The target is a bacterial nucleotidyltransferase domain-containing protein.

Target sequence: MSDVLKTIDLQQLVTMIQQHETVDAIYLYGSRAKNTAHANSDWDVAVLFSNFEPDLLERAVRPQMLQAKLEKLLDLDDQVLSIVDLQAVPVPLQWNIIQGNKLYDRMIPTVRRMENAIISAWEKDYER

Starting minibinder sequence: MTEKEVLEELLELIREGAEARGEEAEAVKRRVERLIDANAEEFSAFAAGFREKTGYSEEAFYDVILHPAEAQADPKLAGMVIYHLRVLAAQ

In silico complex, binder last:
Amino acid sequence: MSDVLKTIDLQQLVTMIQQHETVDAIYLYGSRAKNTAHANSDWDVAVLFSNFEPDLLERAVRPQMLQAKLEKLLDLDDQVLSIVDLQAVPVPLQWNIIQGNKLYDRMIPTVRRMENAIISAWEKDYER
Amino acid sequence: MTEKEVLEELLELIREGAEARGEEAEAVKRRVERLIDANAEEFSAFAAGFREKTGYSEEAFYDVILHPAEAQADPKLAGMVIYHLRVLAAQ
């Protein structure tokens, strides 16, 4: 029962994301990436969007809009999938995200620069 | 005001509050407070629906709508609140 409600085909998820958004990277993080998940654990996914959204409210809702579209396309219940914007979350969460499983990498320097900037920010302000 | 009109006014006030500073932000906050007071049953339902769908507290819902500039420090929560309101307004 819960496996059906909380099971996601990750290859299909990545394909659907790429069909609906221009993204530079996609990450699986949280308990599913650490193999500590329960059957009813959420699927925590982070996206590095390729284009900056200049409107504050539209930028805030962009990951939720993508999540809602994916939930409809994949026939998922509420609270199964969580999409966050890598650039819009606090540094400690950014650090956890890039330590997870990279599901997609566009293979451009921007991705490496972003990950290195996150590592540097975390080491400067939190690891010490 | 219809529920849709309340939600649309609230979304506009959130935009204004997120961009406002100092006394302007306080004036927007007072307008949000007046909107809540005039529509108490609607806001109770909005907050309860947010908690039920997301697992965040009703207090977190109110924190975002009353303090949208500060809410930018927690973009996931802020985005979830704004999205919740847009979904309600579209119904």

No experiment stands behind the structures or binding outcomes here; all are computed predictions.

Problem: If R15M were adopted in the binder, would it be worth keeping?

Solution: No, predicted binding falls sharply. R15, in binder helix 1, forms a salt bridge with target D55 and rests against target L57. With methionine, the binder cannot be placed reliably on the target. The new side chain is long but uncharged, so the missing charge pair is a likely cause.

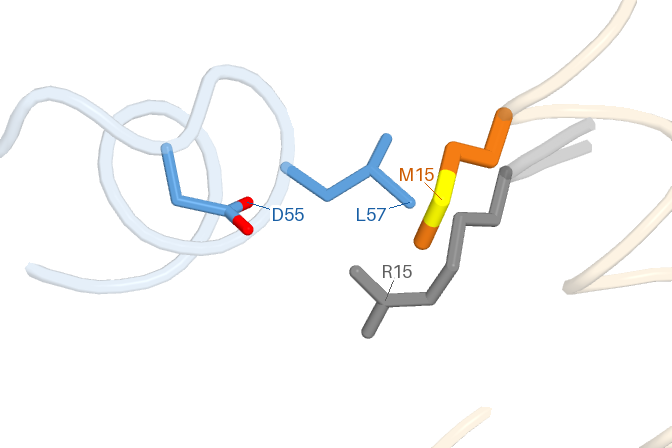
R15M beside target D55 and L57, with the old side chain in gray, the new one in orange and target residues in blue. In every panel, a dashed line is a polar contact in that particular model; the text goes by what most predictions agree on, which may be fewer bonds.

Problem: Does I82M make the binder–target association less stable?

Solution: Yes, the modelled association is far less stable. I82, in binder helix 6, sits against target V61, and the mutant has no dependable docking arrangement. Both side chains are hydrophobic, which suggests that the compact, branched shape of isoleucine matters.

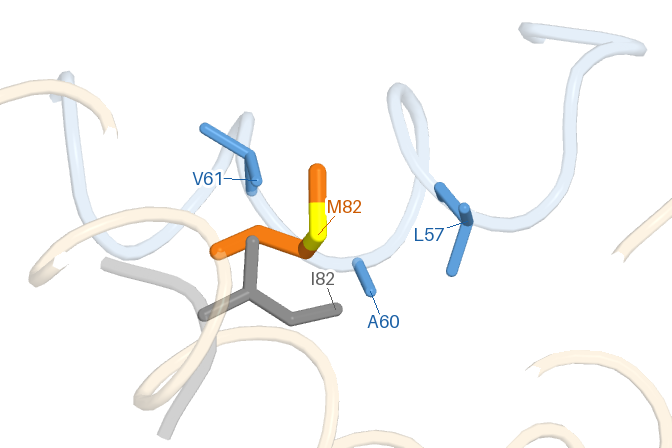
I82M with target L57, A60 and V61.

Problem: With Y83R, would the binder hold the target more firmly?

Solution: No, the predicted hold is much looser. Y83, in helix 6, lies across target Q64, M65 and A68, whereas arginine leaves the binding mode uncertain. A flexible, charged chain is probably a poor substitute for a broad ring on this uncharged patch.

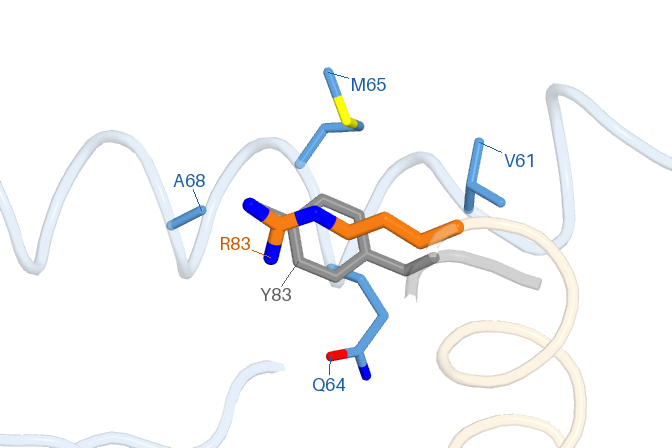
Y83R with target V61, Q64, M65 and A68.

Problem: Would M80Q strengthen the binder's grip?

Solution: No, computed binding stays roughly where it was, and the parent sequence keeps M80. Methionine and glutamine both lean on target Q64 from helix 6, so a polar side chain of similar length seems to serve equally well.

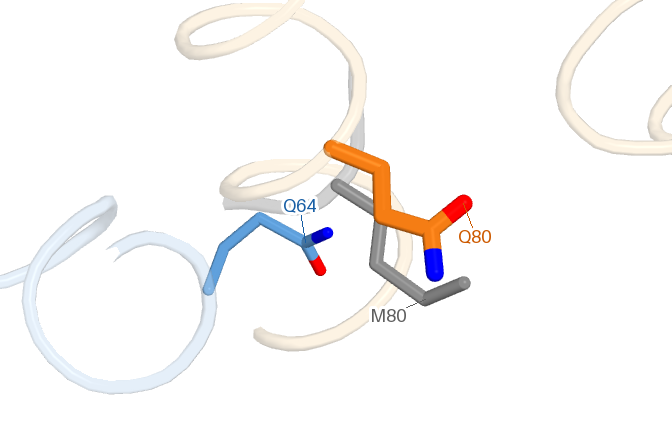
M80Q with target Q64.

Problem: Say we engineer R86N into the binder. Gain, loss, or no real change?

Solution: A large predicted loss. R86, in helix 6, makes a salt bridge with target E58, and the mutant yields no trustworthy complex. Asparagine is both shorter and neutral, so this comparison cannot separate reach from charge.

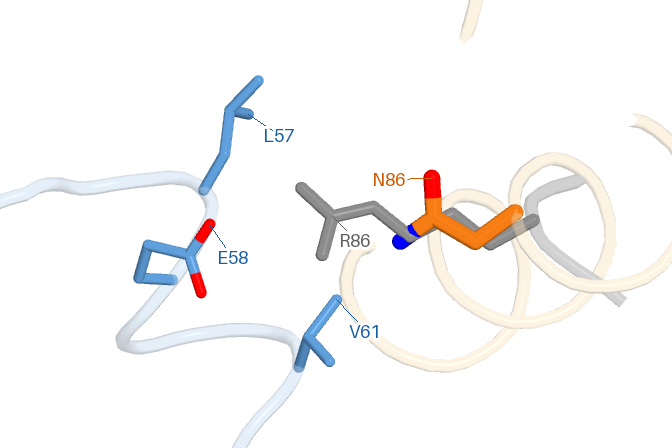
R86N with target L57, E58 and V61.

Problem: Would R15Y be worth keeping for binding purposes?

Solution: No, binding is predicted to decline steeply. Arginine engages target D55 and L57, but with tyrosine the binder finds no convincing placement. A ring might cover leucine, yet like methionine it offers aspartate no positive charge, which may explain both results.

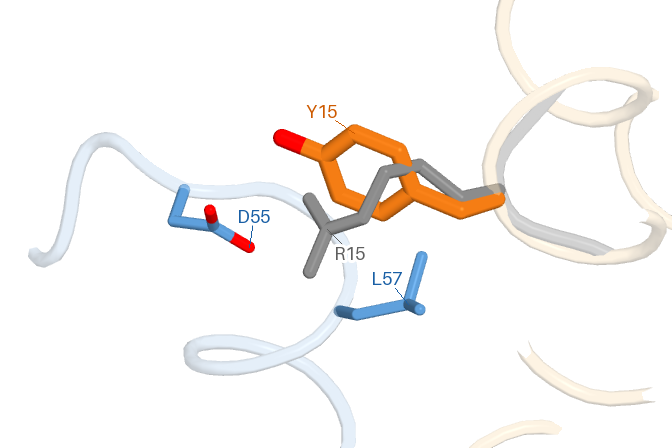
R15Y laid onto the pose of the parent sequence, with target D55 and L57.

Problem: Does R86K destabilize the association?

Solution: No, the modelled association becomes more stable, and R86K joins the parent sequence. Lysine preserves the salt bridge with target E58 and also lies against target V61. That added nonpolar contact is the likely source of the gain.

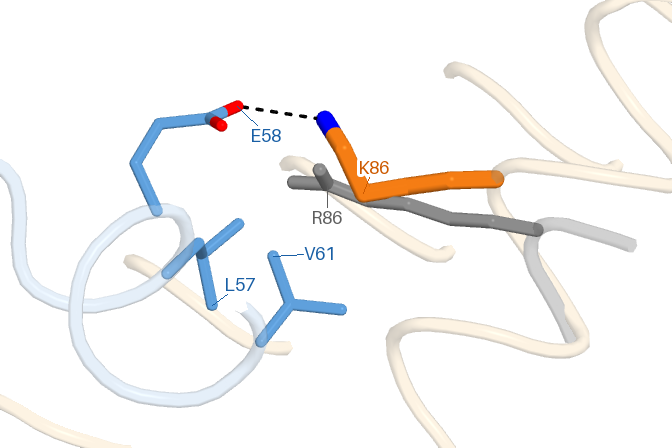
R86K with target L57, E58 and V61.

Problem: Would a binder carrying E19A hold on more firmly?

Solution: No, it is expected to hold less firmly. E19, in helix 1, rests on target L56, which alanine only grazes. Glutamate's methylene groups may supply nonpolar surface that a lone methyl cannot match.

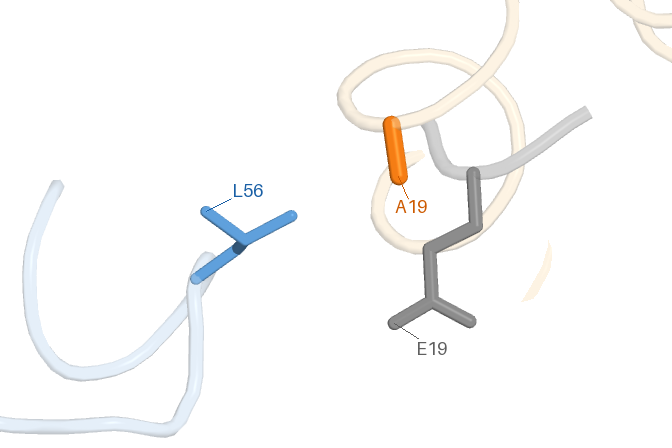
E19A with target L56.

Problem: Would S44A tighten the grip on the target?

Solution: No, the predicted grip is about the same, and S44 stays. Neither residue at this helix 3 position makes lasting contact with the target. Elsewhere, binder Y83 loses its contact with target A68 at no evident cost.

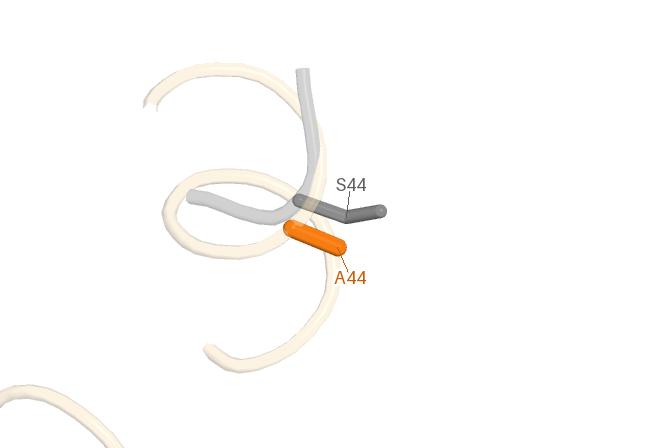
S44A, with no target residue near enough to draw.

Problem: Suppose we introduce A78L. Does binding gain, lose, or stay level?

Solution: It gains in the prediction, and A78L is carried forward. Alanine in helix 6 has no consistent partner, while leucine reaches target A60, plausibly filling the space over that small side chain. The gain comes even though binder P75 loses contact with target V89.

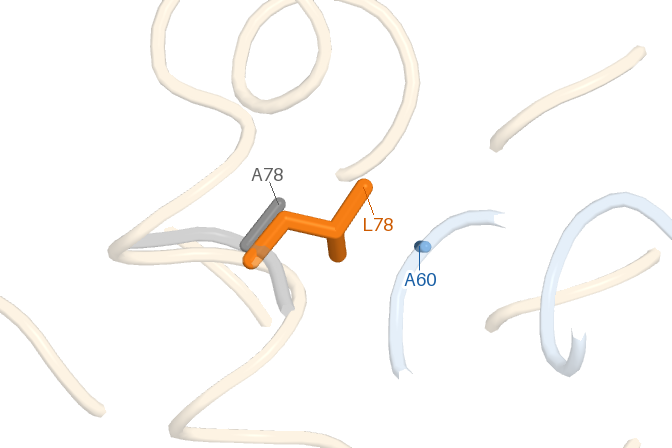
A78L with target A60.

Problem: If K53E were adopted, would it earn its place?

Solution: Not especially; computed binding barely changes, and K53 remains. In the current parent sequence, this helix 3 lysine has no persistent target contact. Glutamate makes none either, which is probably why reversing the charge matters so little.

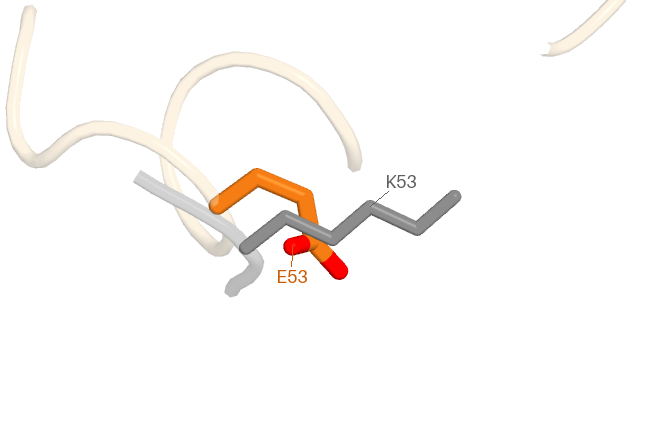
K53E, with no target residue near enough to draw.

Problem: Does E19P make the complex less stable?

Solution: No, predicted stability is about the same, and E19 is retained. In this parent sequence, glutamate only brushes target L56, as does proline, so there may be little to lose. Binder L11 gains contact with target L57, while binder K76 loses a hydrogen bond to target S82. Proline often disturbs helices, but no net penalty appears here.

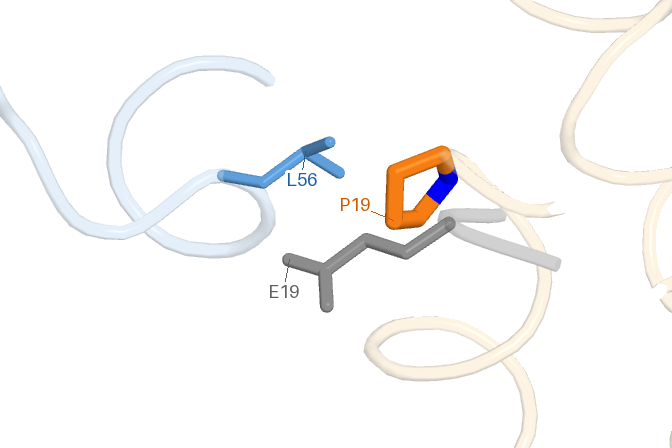
E19P with target L56.

Problem: With A18L in place, would the binder cling more firmly?

Solution: Yes, far more firmly in the model, and A18L enters the parent sequence. Alanine in helix 1 meets only target L56, whereas leucine spans L56 and L57. Binder L11 also picks up target L57, although binder Y83 loses target V61. Burying the two neighboring target leucines in a hydrophobic cluster likely accounts for the gain.

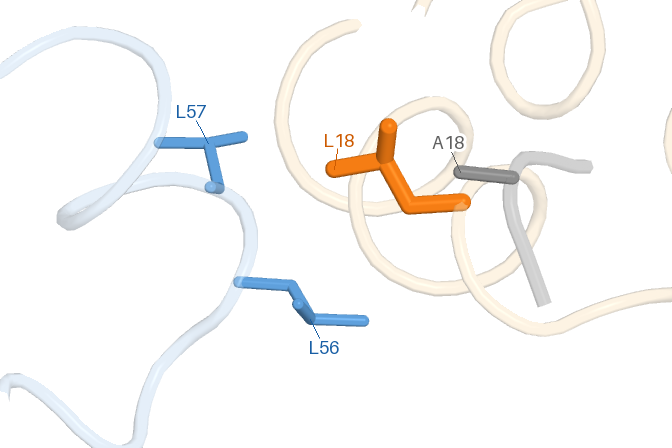
A18L with target L56 and L57.

Problem: Would I14S strengthen how the binder grips the target?

Solution: No, predicted binding hardly moves, and I14 stays. Isoleucine in helix 1 presses on target L57, which serine merely skims, and binder L11 loses that leucine too. New contacts may compensate: binder R15 settles against target D55, and binder K76 forms a hydrogen bond with target Q67.

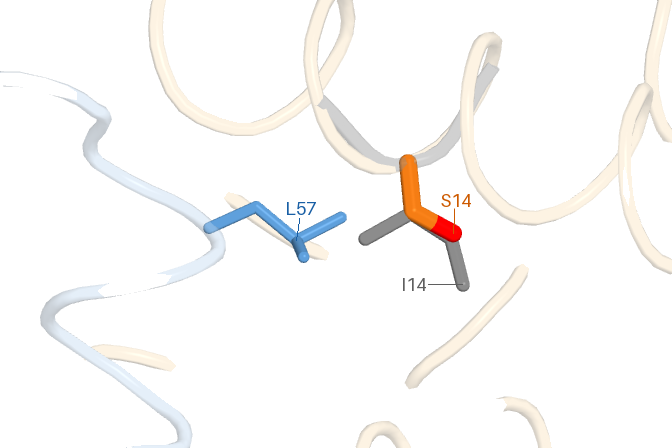
I14S with target L57.

Problem: Say we build in K86L. Gain, loss, or no real change?

Solution: No real change is predicted, so K86 remains. Leucine gives up the salt bridge with target E58 but keeps the contact with target V61. Charge therefore looks dispensable in this parent sequence, and asparagine may have fared badly because it offers neither charge nor much nonpolar surface.

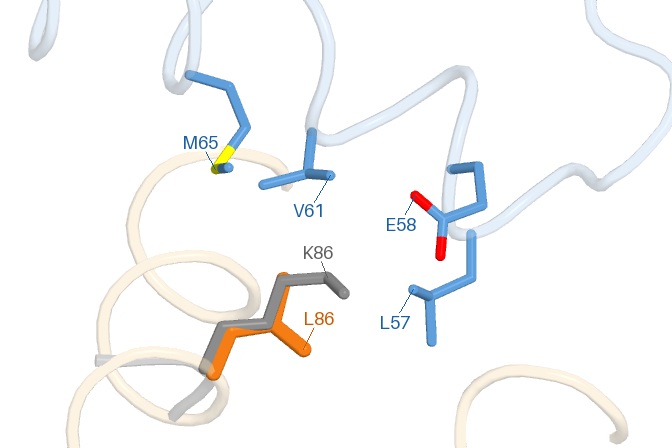
K86L with target L57, E58, V61 and M65.

Problem: Is E19H worth adopting for the sake of binding?

Solution: Not particularly; modelled binding is nearly unchanged, and E19 is kept. Histidine rests against target L56 just as glutamate does, suggesting that this contact needs no negative charge.

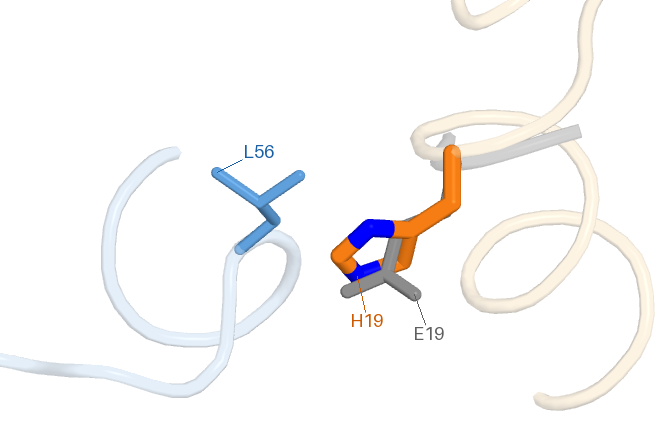
E19H with target L56.

Problem: Does P75L leave the association less stable?

Solution: Yes, computed stability drops. P75, in helix 6, makes only glancing contact with target A60 and A88. Leucine sits more fully against A88, but binder K76 loses its hydrogen bond to target S82. Proline may help set the backbone that positions its neighbor.

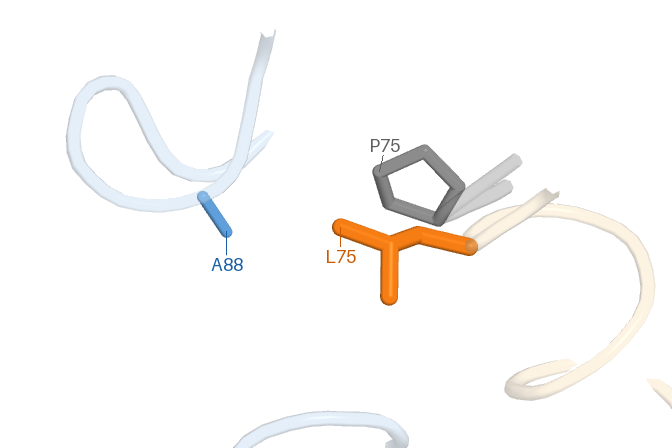
P75L with target A88.

Problem: Given I14L, would the binder hold the target more firmly?

Solution: No, it is predicted to hold about as firmly as before, and I14 stays. Leucine touches target L57 more lightly than isoleucine does, and binder L11 loses its contact there. As with serine, close packing at position 14 appears to be optional.

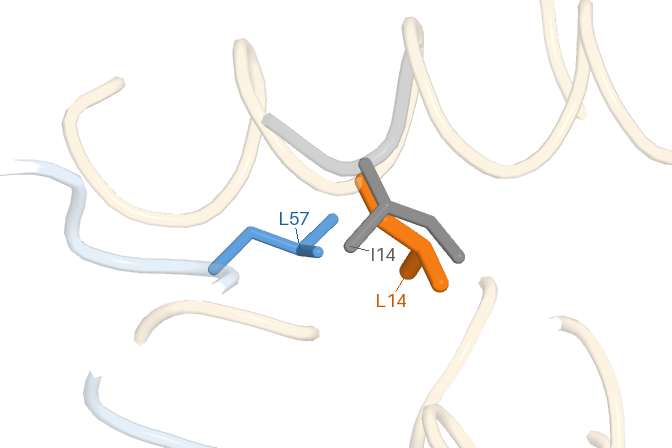
I14L with target L57.

The best design overall carries A18L+A78L+R86K, with a confidently modelled interface and far better predicted binding than the start.

Final sequence: MTEKEVLEELLELIREGLEARGEEAEAVKRRVERLIDANAEEFSAFAAGFREKTGYSEEAFYDVILHPAEAQADPKLLGMVIYHLKVLAAQ

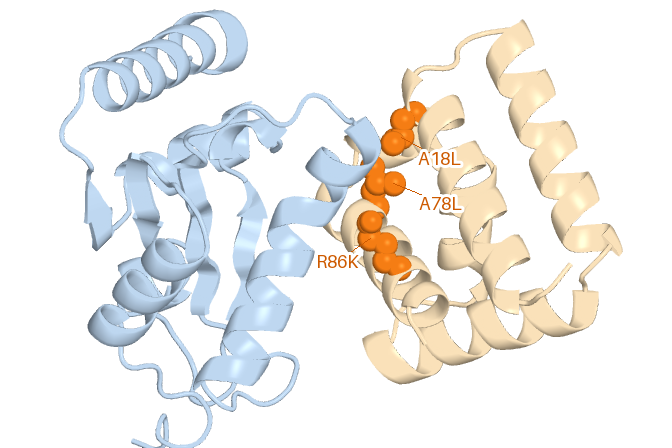
The whole final complex, with the target in pale blue, the binder in pale orange and the side chains of A18L+A78L+R86K as orange spheres.

The predictions favor a binder that uses helices 1 and 6 to cover target L56, L57, A60 and V61. In helix 1, they favor arginine at 15 to pair with target D55 and leucine at 18 to span both target leucines. In helix 6, they favor leucine at 78 over target A60, branched isoleucine at 82 against target L57 and V61, and tyrosine at 83 across target Q64, M65 and A68. Binder position 86 does best with a side chain that reaches target V61, either lysine, which also pairs with target E58, or leucine.

Binder positions 14, 44, 53 and 80 tolerate the mutations tried, and 19 accepts histidine or proline. The predictions argue against removing the charge at 15, and against alanine at 19, leucine in place of proline at 75, methionine at 82, arginine at 83 and asparagine at 86.